Engineer: The target is a type IV pilus biogenesis protein from Rhodobacterales, possibly a single domain of it. Its site consists of beta strands and nearby loops.

The target sequence is MTQSTPAPSNATTAQAATQENTLPLTGVTLIGTVIAPSGPTAFVRLARGAVKRVTPGDRINGAIVAAIGEGTLHLQRGSSVTALTMPGS

The starting nanobody is QVQLQESGGGLVQSGGSLRLSCAASRNTLRNTFIGWYRQAPGNQRELVASIFDPYNILYVDSVKGRFTISRDIAENTVYLQMNSLNPEDTAVYYCKGVRYAGGREYSYWGKGTQVTVSS

Folding the sequences together gives this model.
Amino acid sequence: MTQSTPAPSNATTAQAATQENTLPLTGVTLIGTVIAPSGPTAFVRLARGAVKRVTPGDRINGAIVAAIGEGTLHLQRGSSVTALTMPGS
Amino acid sequence: QVQLQESGGGLVQSGGSLRLSCAASRNTLRNTFIGWYRQAPGNQRELVASIFDPYNILYVDSVKGRFTISRDIAENTVYLQMNSLNPEDTAVYYCKGVRYAGGREYSYWGKGTQVTVSS
Repeated sequence: MTQSTPAPSNATTAQAATQENTLPLTGVTLIGTVIAPSGPTAFVRLARGAVKRVTPGDRINGAIVAAIGEGTLHLQRGSSVTALTMPGS
Repeated sequence: QVQLQESGGGLVQSGGSLRLSCAASRNTLRNTFIGWYRQAPGNQRELVASIFDPYNILYVDSVKGRFTISRDIAENTVYLQMNSLNPEDTAVYYCKGVRYAGGREYSYWGKGTQVTVSS
């Protein structure tokens, strides 16, 4: 399973349950979230350094953004859900 | 331990409606991702709709405008209102709960409820 920088996700249960190496989040970092009545937004830094603005339904490396909370980003691929969390919160 | 129980499946004519319920065994819906998934024979289990809170609702394209997901925190229940059903919606519907705490995922599947849409 791929590793997000802010989470201790080397030991993620959902990723371990599927145990697939098909959700590569290496180098992808959650750098911000905005929760507003118009809907939630997250900002991620991709492995090559680009910043991408995402909302639920968008894709990151083939995973679907399923939910965005305060300082969290939930990604869905198949039946697996995993999270990126803000660094150093 | 959280347990999820689906209900509301059954046989319905094309164009009809069903409401599925996913009841949680404890006060656990706060900060819990709930997704409805379906599996038709010969297919992989696929996401249909999910909810984390009223601002974090996702539908796949094939059900947008026909299905509505909602939750009732007081009843510990997530609902999937399915309108304008067609035979392609025939599947076993599962609910899955995912809670994240301390960088760990805790996940729970229900046992599934059959939805059959006759032409």

Analyst: All structures and outcomes here are computed, not measured, so real binding may differ. Residues are numbered sequentially along each chain, not by an antibody scheme.

Engineer: The first candidate changes two of the nanobody's binding loops, with N56F in CDR2 and E105L in CDR3. What happens?

Analyst: Predicted affinity falls. Both mutations replace polar side chains with hydrophobic ones, but neither this candidate nor the start is placed reliably on the target, so contacts cannot explain the result.

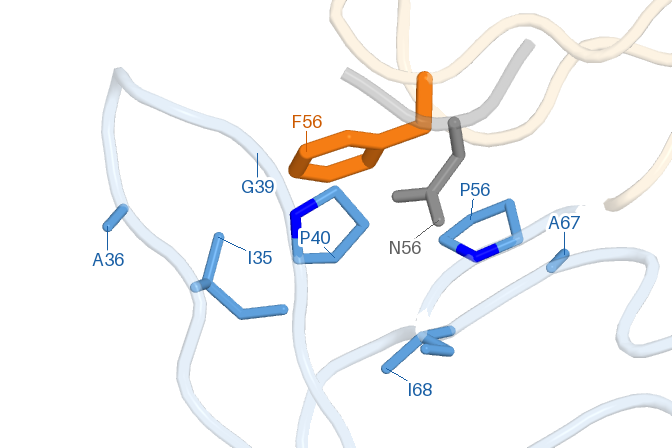
N56F is shown with target residues P40, A67 and I68, with the old side chain gray, the new one orange and the target blue. Here and below, any dashes link polar atoms that lie close in one sampled model; the text goes by what most predictions agree on, which may be fewer bonds.

Engineer: What about L58F in CDR2 with K96Q in CDR3?

Analyst: The pair is predicted to be harmful. It adds an aromatic ring and removes a positive charge, and the binding geometry remains uncertain.

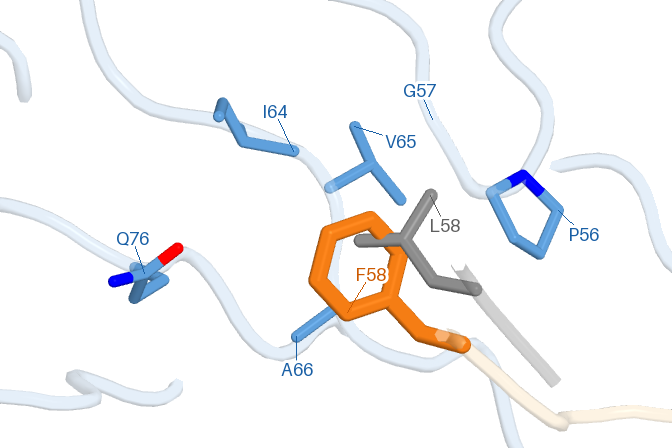
L58F is shown with target residues P56, G57 and A66.

Engineer: And F33N in CDR1, with Y55F and N56R in CDR2?

Analyst: Predicted affinity is lower than for the start. A ring becomes an amide, a hydroxyl disappears and a charge arrives, with no dependable interface to show which matters.

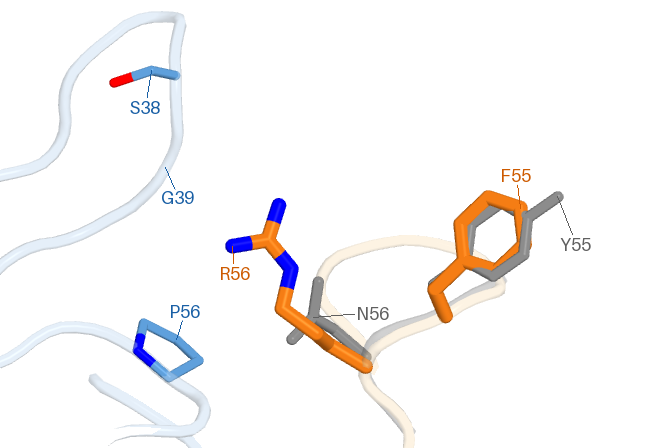
N56R and Y55F appear with target S38, G39 and P56, the old binder overlaid on the new pose.

Engineer: How does Y55S do alone?

Analyst: It is predicted to be harmless, but brings no gain and is not kept. The ring seems dispensable in this still unsettled design.

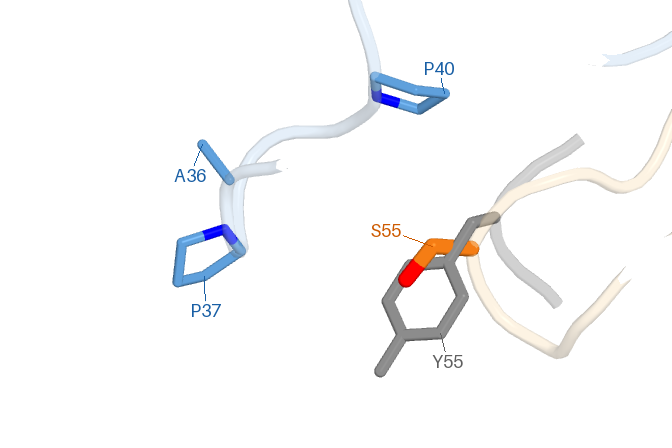
Y55S is shown with target residues A36, P37 and P40.

Engineer: What does F33R do?

Analyst: It is expected to reduce affinity. This position may prefer a hydrophobic side chain to a charged one, though no reliable contacts support that inference.

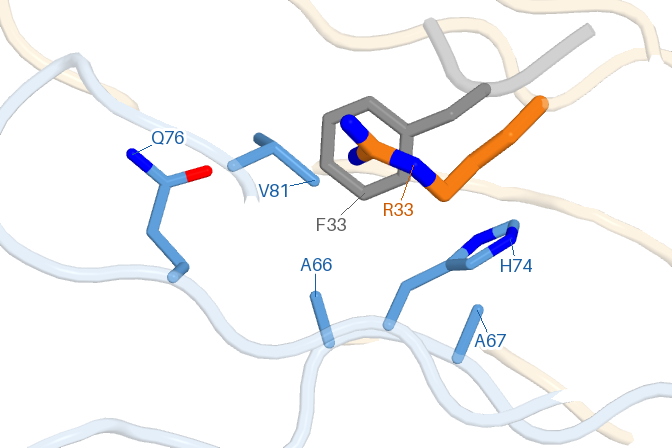
F33R is shown with target residues A66, H74 and V81.

Engineer: Suppose CDR2 takes two tyrosines, F52Y and L58Y.

Analyst: Predicted affinity decreases. The added hydroxyls and bulk leave the placement unresolved, and the start remains the best design so far.

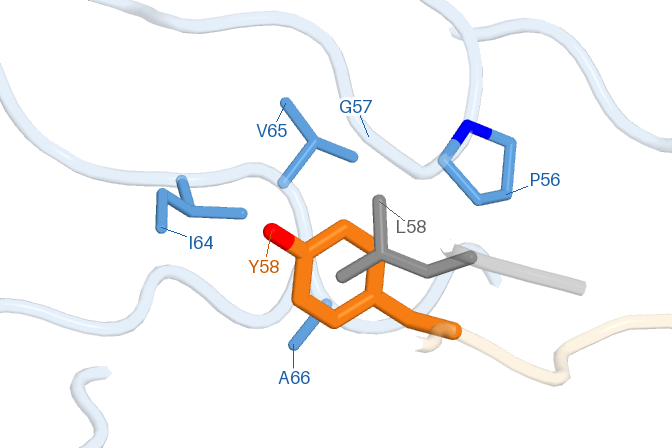
L58Y is shown with target residues P56, G57 and A66.

Engineer: What about E105Q in CDR3?

Analyst: Predicted affinity rises, making this the best design so far. The nanobody now has a well-defined position, with its Q105 hydrogen bonding to the backbone of target V81 and A83 and resting against T82. Glutamine is about the size of glutamate, but is neutral and can donate hydrogen bonds as well as accept them. That probably suits the exposed backbone of this strand.

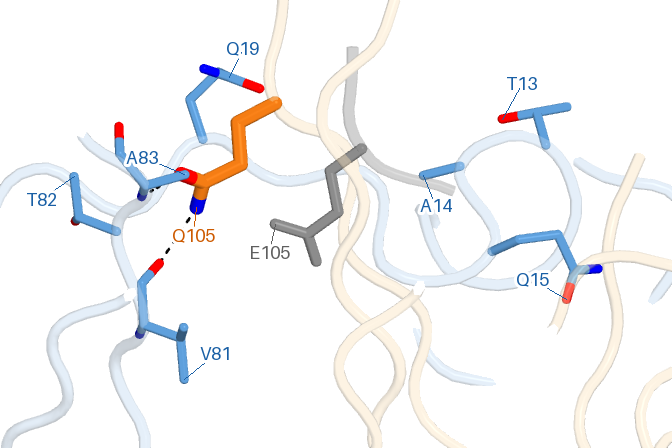
E105Q is shown with target residues V81, T82 and A83.

Engineer: On that design, what follows from L58Y plus Y106V and S107G in CDR3?

Analyst: Predicted affinity falls sharply, and the placement becomes uncertain again. Binder L58 lies against target A66 beforehand, while binder Y106 and S107 only graze the target between A17 and E20. Tyrosine may crowd the interface, or glycine may loosen CDR3, but the effects cannot be separated.

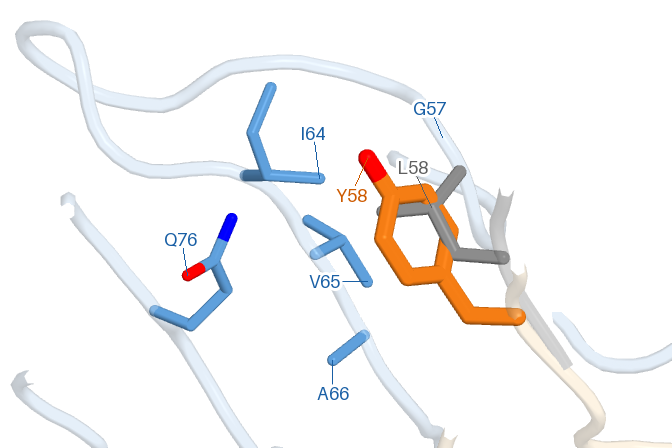
L58Y is shown with target residues G57, A66 and Q76.

Engineer: And L58M by itself?

Analyst: It is predicted to be very harmful. Leucine's contact with target A66 gives way to an unresolved interface. Methionine is also hydrophobic, but longer and more flexible, so shape appears to matter here.

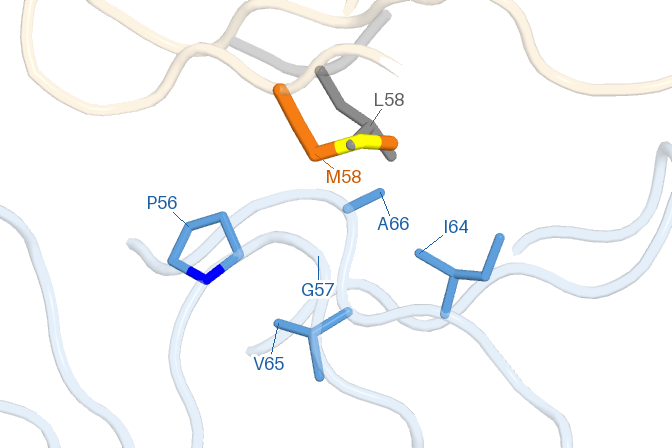
L58M is shown with target residues P56, G57 and A66.

Engineer: What if each loop changes, with F33T, N56D and S107P?

Analyst: Predicted affinity is far lower, with no clear binding arrangement. Before the change, binder F33 covers target A66, H74 and V81, and binder N56 touches target A67 and I68, hydrogen bonding to the latter's backbone. Threonine offers less surface, aspartate lacks the amide's hydrogen bond donor, and proline restricts CDR3. Any of these could contribute.

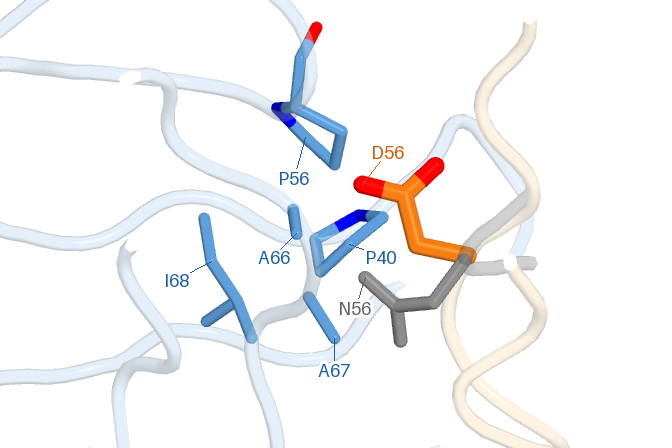
N56D appears with target A67 and I68, the candidate overlaid on the earlier design's pose.

Engineer: How do F33L and L58V fare?

Analyst: Predicted affinity increases greatly, and both join E105Q in the best design so far. Binder L33 keeps target A66 and V81 but leaves H74, while binder V58 reaches target P56 and G57 as well as A66. The nanobody shifts, bringing its Y55 onto target P40, while its F52 loses target H74 and its Q105 loses target T82. Smaller hydrophobic side chains may sit better on this alanine-bearing surface, though neither mutation can take the credit alone.

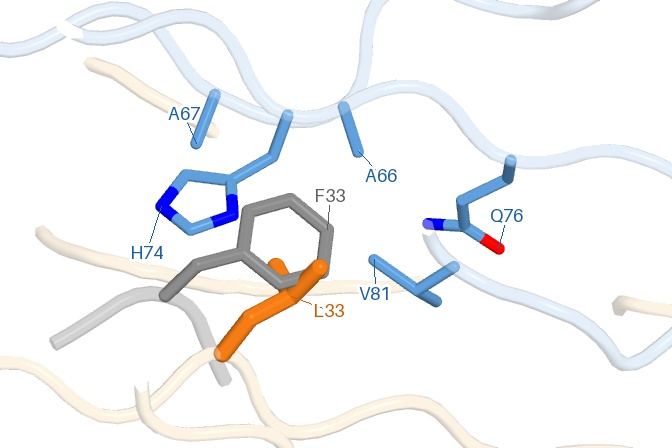
F33L is shown with target residues A66, H74 and V81.

Engineer: What about V58S, with G103Y and R104Y in CDR3?

Analyst: They are expected to reduce affinity greatly, and the nanobody has no dependable placement. Serine gives up the nonpolar surface that valine presents to target P56, G57 and A66. Binder G103 and R104 only brush target T13 and N10 beforehand, but two new rings could also disturb their loop.

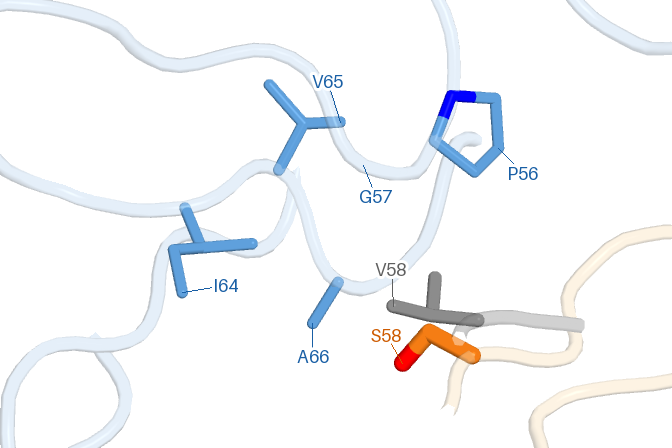
V58S is shown with target residues P56, G57 and A66.

Engineer: And S50N and F52L in CDR2, together with S107Y?

Analyst: Predicted affinity is about the same, so they are not kept. Binder N50 preserves serine's hydrogen bond to target Q76, and binder L52 takes over the ring's contact with target A67. The pose shifts, and binder Y107 gains target A17, while binder L33 and Y55 lose target A66 and P40, respectively. Gains and losses may cancel.

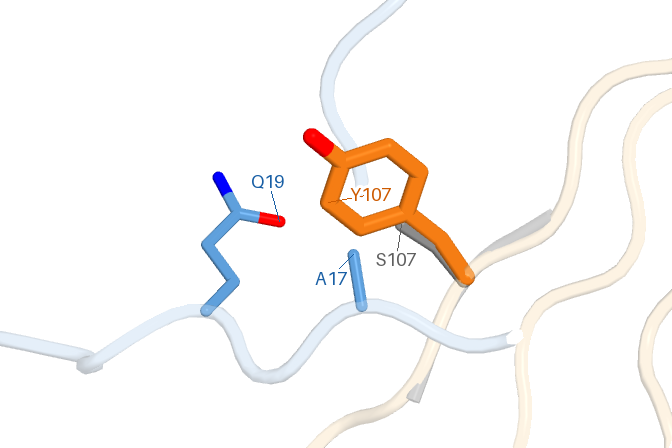
S107Y appears with target A17 and Q19, the old binder overlaid on the new pose.

Engineer: What does A101R do in CDR3?

Analyst: It is predicted to be harmless, without being an improvement to keep. The nanobody moves, but neither side chain touches the target consistently, which may be why the charge is tolerated.

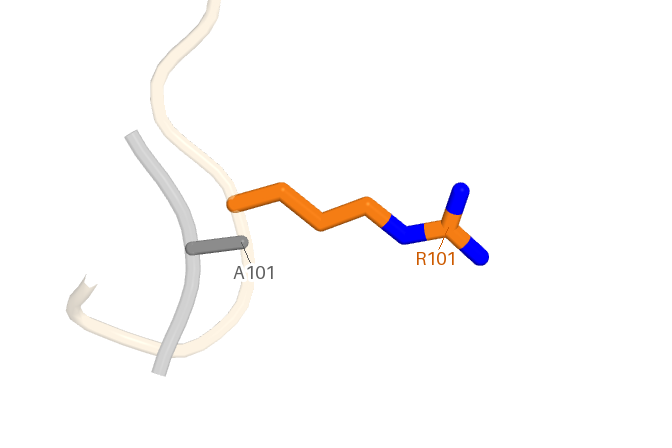
A101R is shown with no target residue close enough to draw.

Engineer: How about S50L with N56F?

Analyst: Predicted affinity decreases steeply, and the interface is no longer well defined. The binder loses the side chains that hydrogen bond to target Q76 and the I68 backbone. Larger nonpolar replacements may leave those groups without partners, or simply not fit.

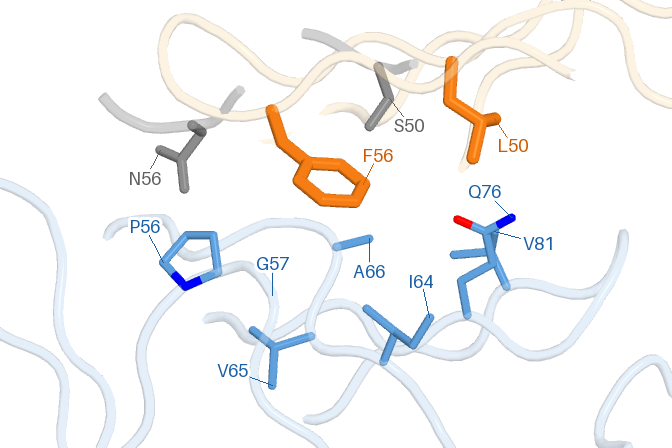
N56F and S50L are shown with target residues A66, Q76 and V81.

Engineer: What happens with T32Y in CDR1, plus Y100V and S107N in CDR3?

Analyst: The combination is predicted to be helpful, and all three carry forward. Binder Y100 lies against target A83 and T85, whereas V100 meets target H74 in a shifted pose, and the framework's R45 gains target S79. Binder positions 32 and 107 make no lasting contact before or after. The smaller valine may permit the new fit, but its effect is not isolated.

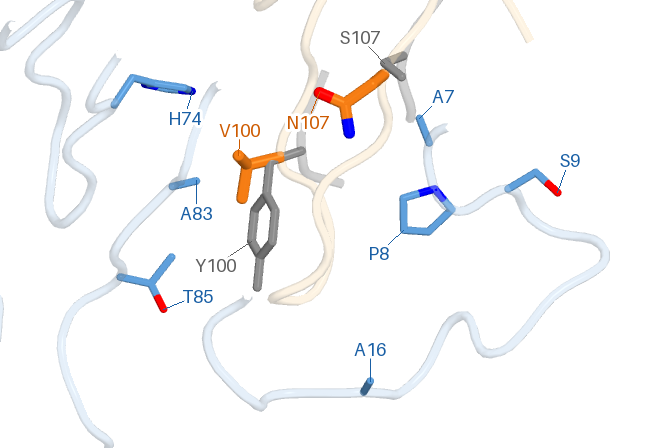
Y100V and S107N are shown with target residues H74, A83 and T85.

Engineer: And P54A in CDR2?

Analyst: Predicted affinity is essentially unchanged, so proline stays. Neither residue engages the target steadily. Binder V100 loses target H74, which suggests that this contact is not crucial.

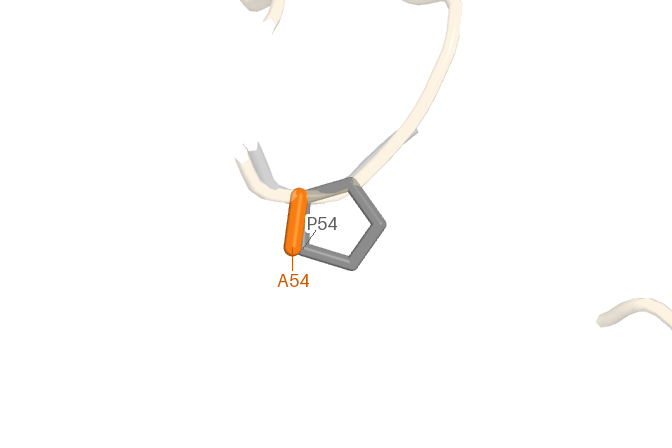
P54A is shown with no target residue close enough to draw.

Engineer: Which design is best overall?

Analyst: The one carrying T32Y, F33L, L58V, Y100V, E105Q and S107N. Its predicted affinity is far higher than the start's, and its interface is modelled with confidence.

Its sequence is QVQLQESGGGLVQSGGSLRLSCAASRNTLRNYLIGWYRQAPGNQRELVASIFDPYNIVYVDSVKGRFTISRDIAENTVYLQMNSLNPEDTAVYYCKGVRVAGGRQYNYWGKGTQVTVSS

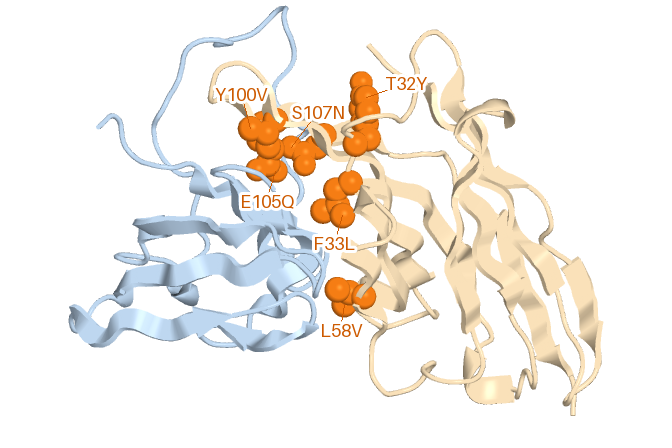
The whole complex shows the target in pale blue and the binder in pale orange, with side chains that differ from the start as orange spheres.

Engineer: So what does this target want from a binder?

Analyst: The predictions favor hydrogen bonds to its backbone. The clearest case is a neutral amide at binder position 105, facing target V81 and A83. Binder N56, K96 and R104 also bond to the backbone, at target I68, S79 and A14, respectively, and the framework's Y37 bonds to target Q76.

They also favor compact, branched hydrophobic side chains: leucine at binder position 33, which touches target A66, H74 and V81 in the final model, and valine at 58, against target P56, G57 and A66. Binder F52, Y55, V98 and V100 extend the packing, along with framework R45, L47 and W109.

The predictions argue against methionine at binder position 58, arginine at 33 and glutamate at 105. Aromatics or serine at 58, small polar residues at 33 and replacements for N56 also look best avoided, although that evidence comes only from combined mutations.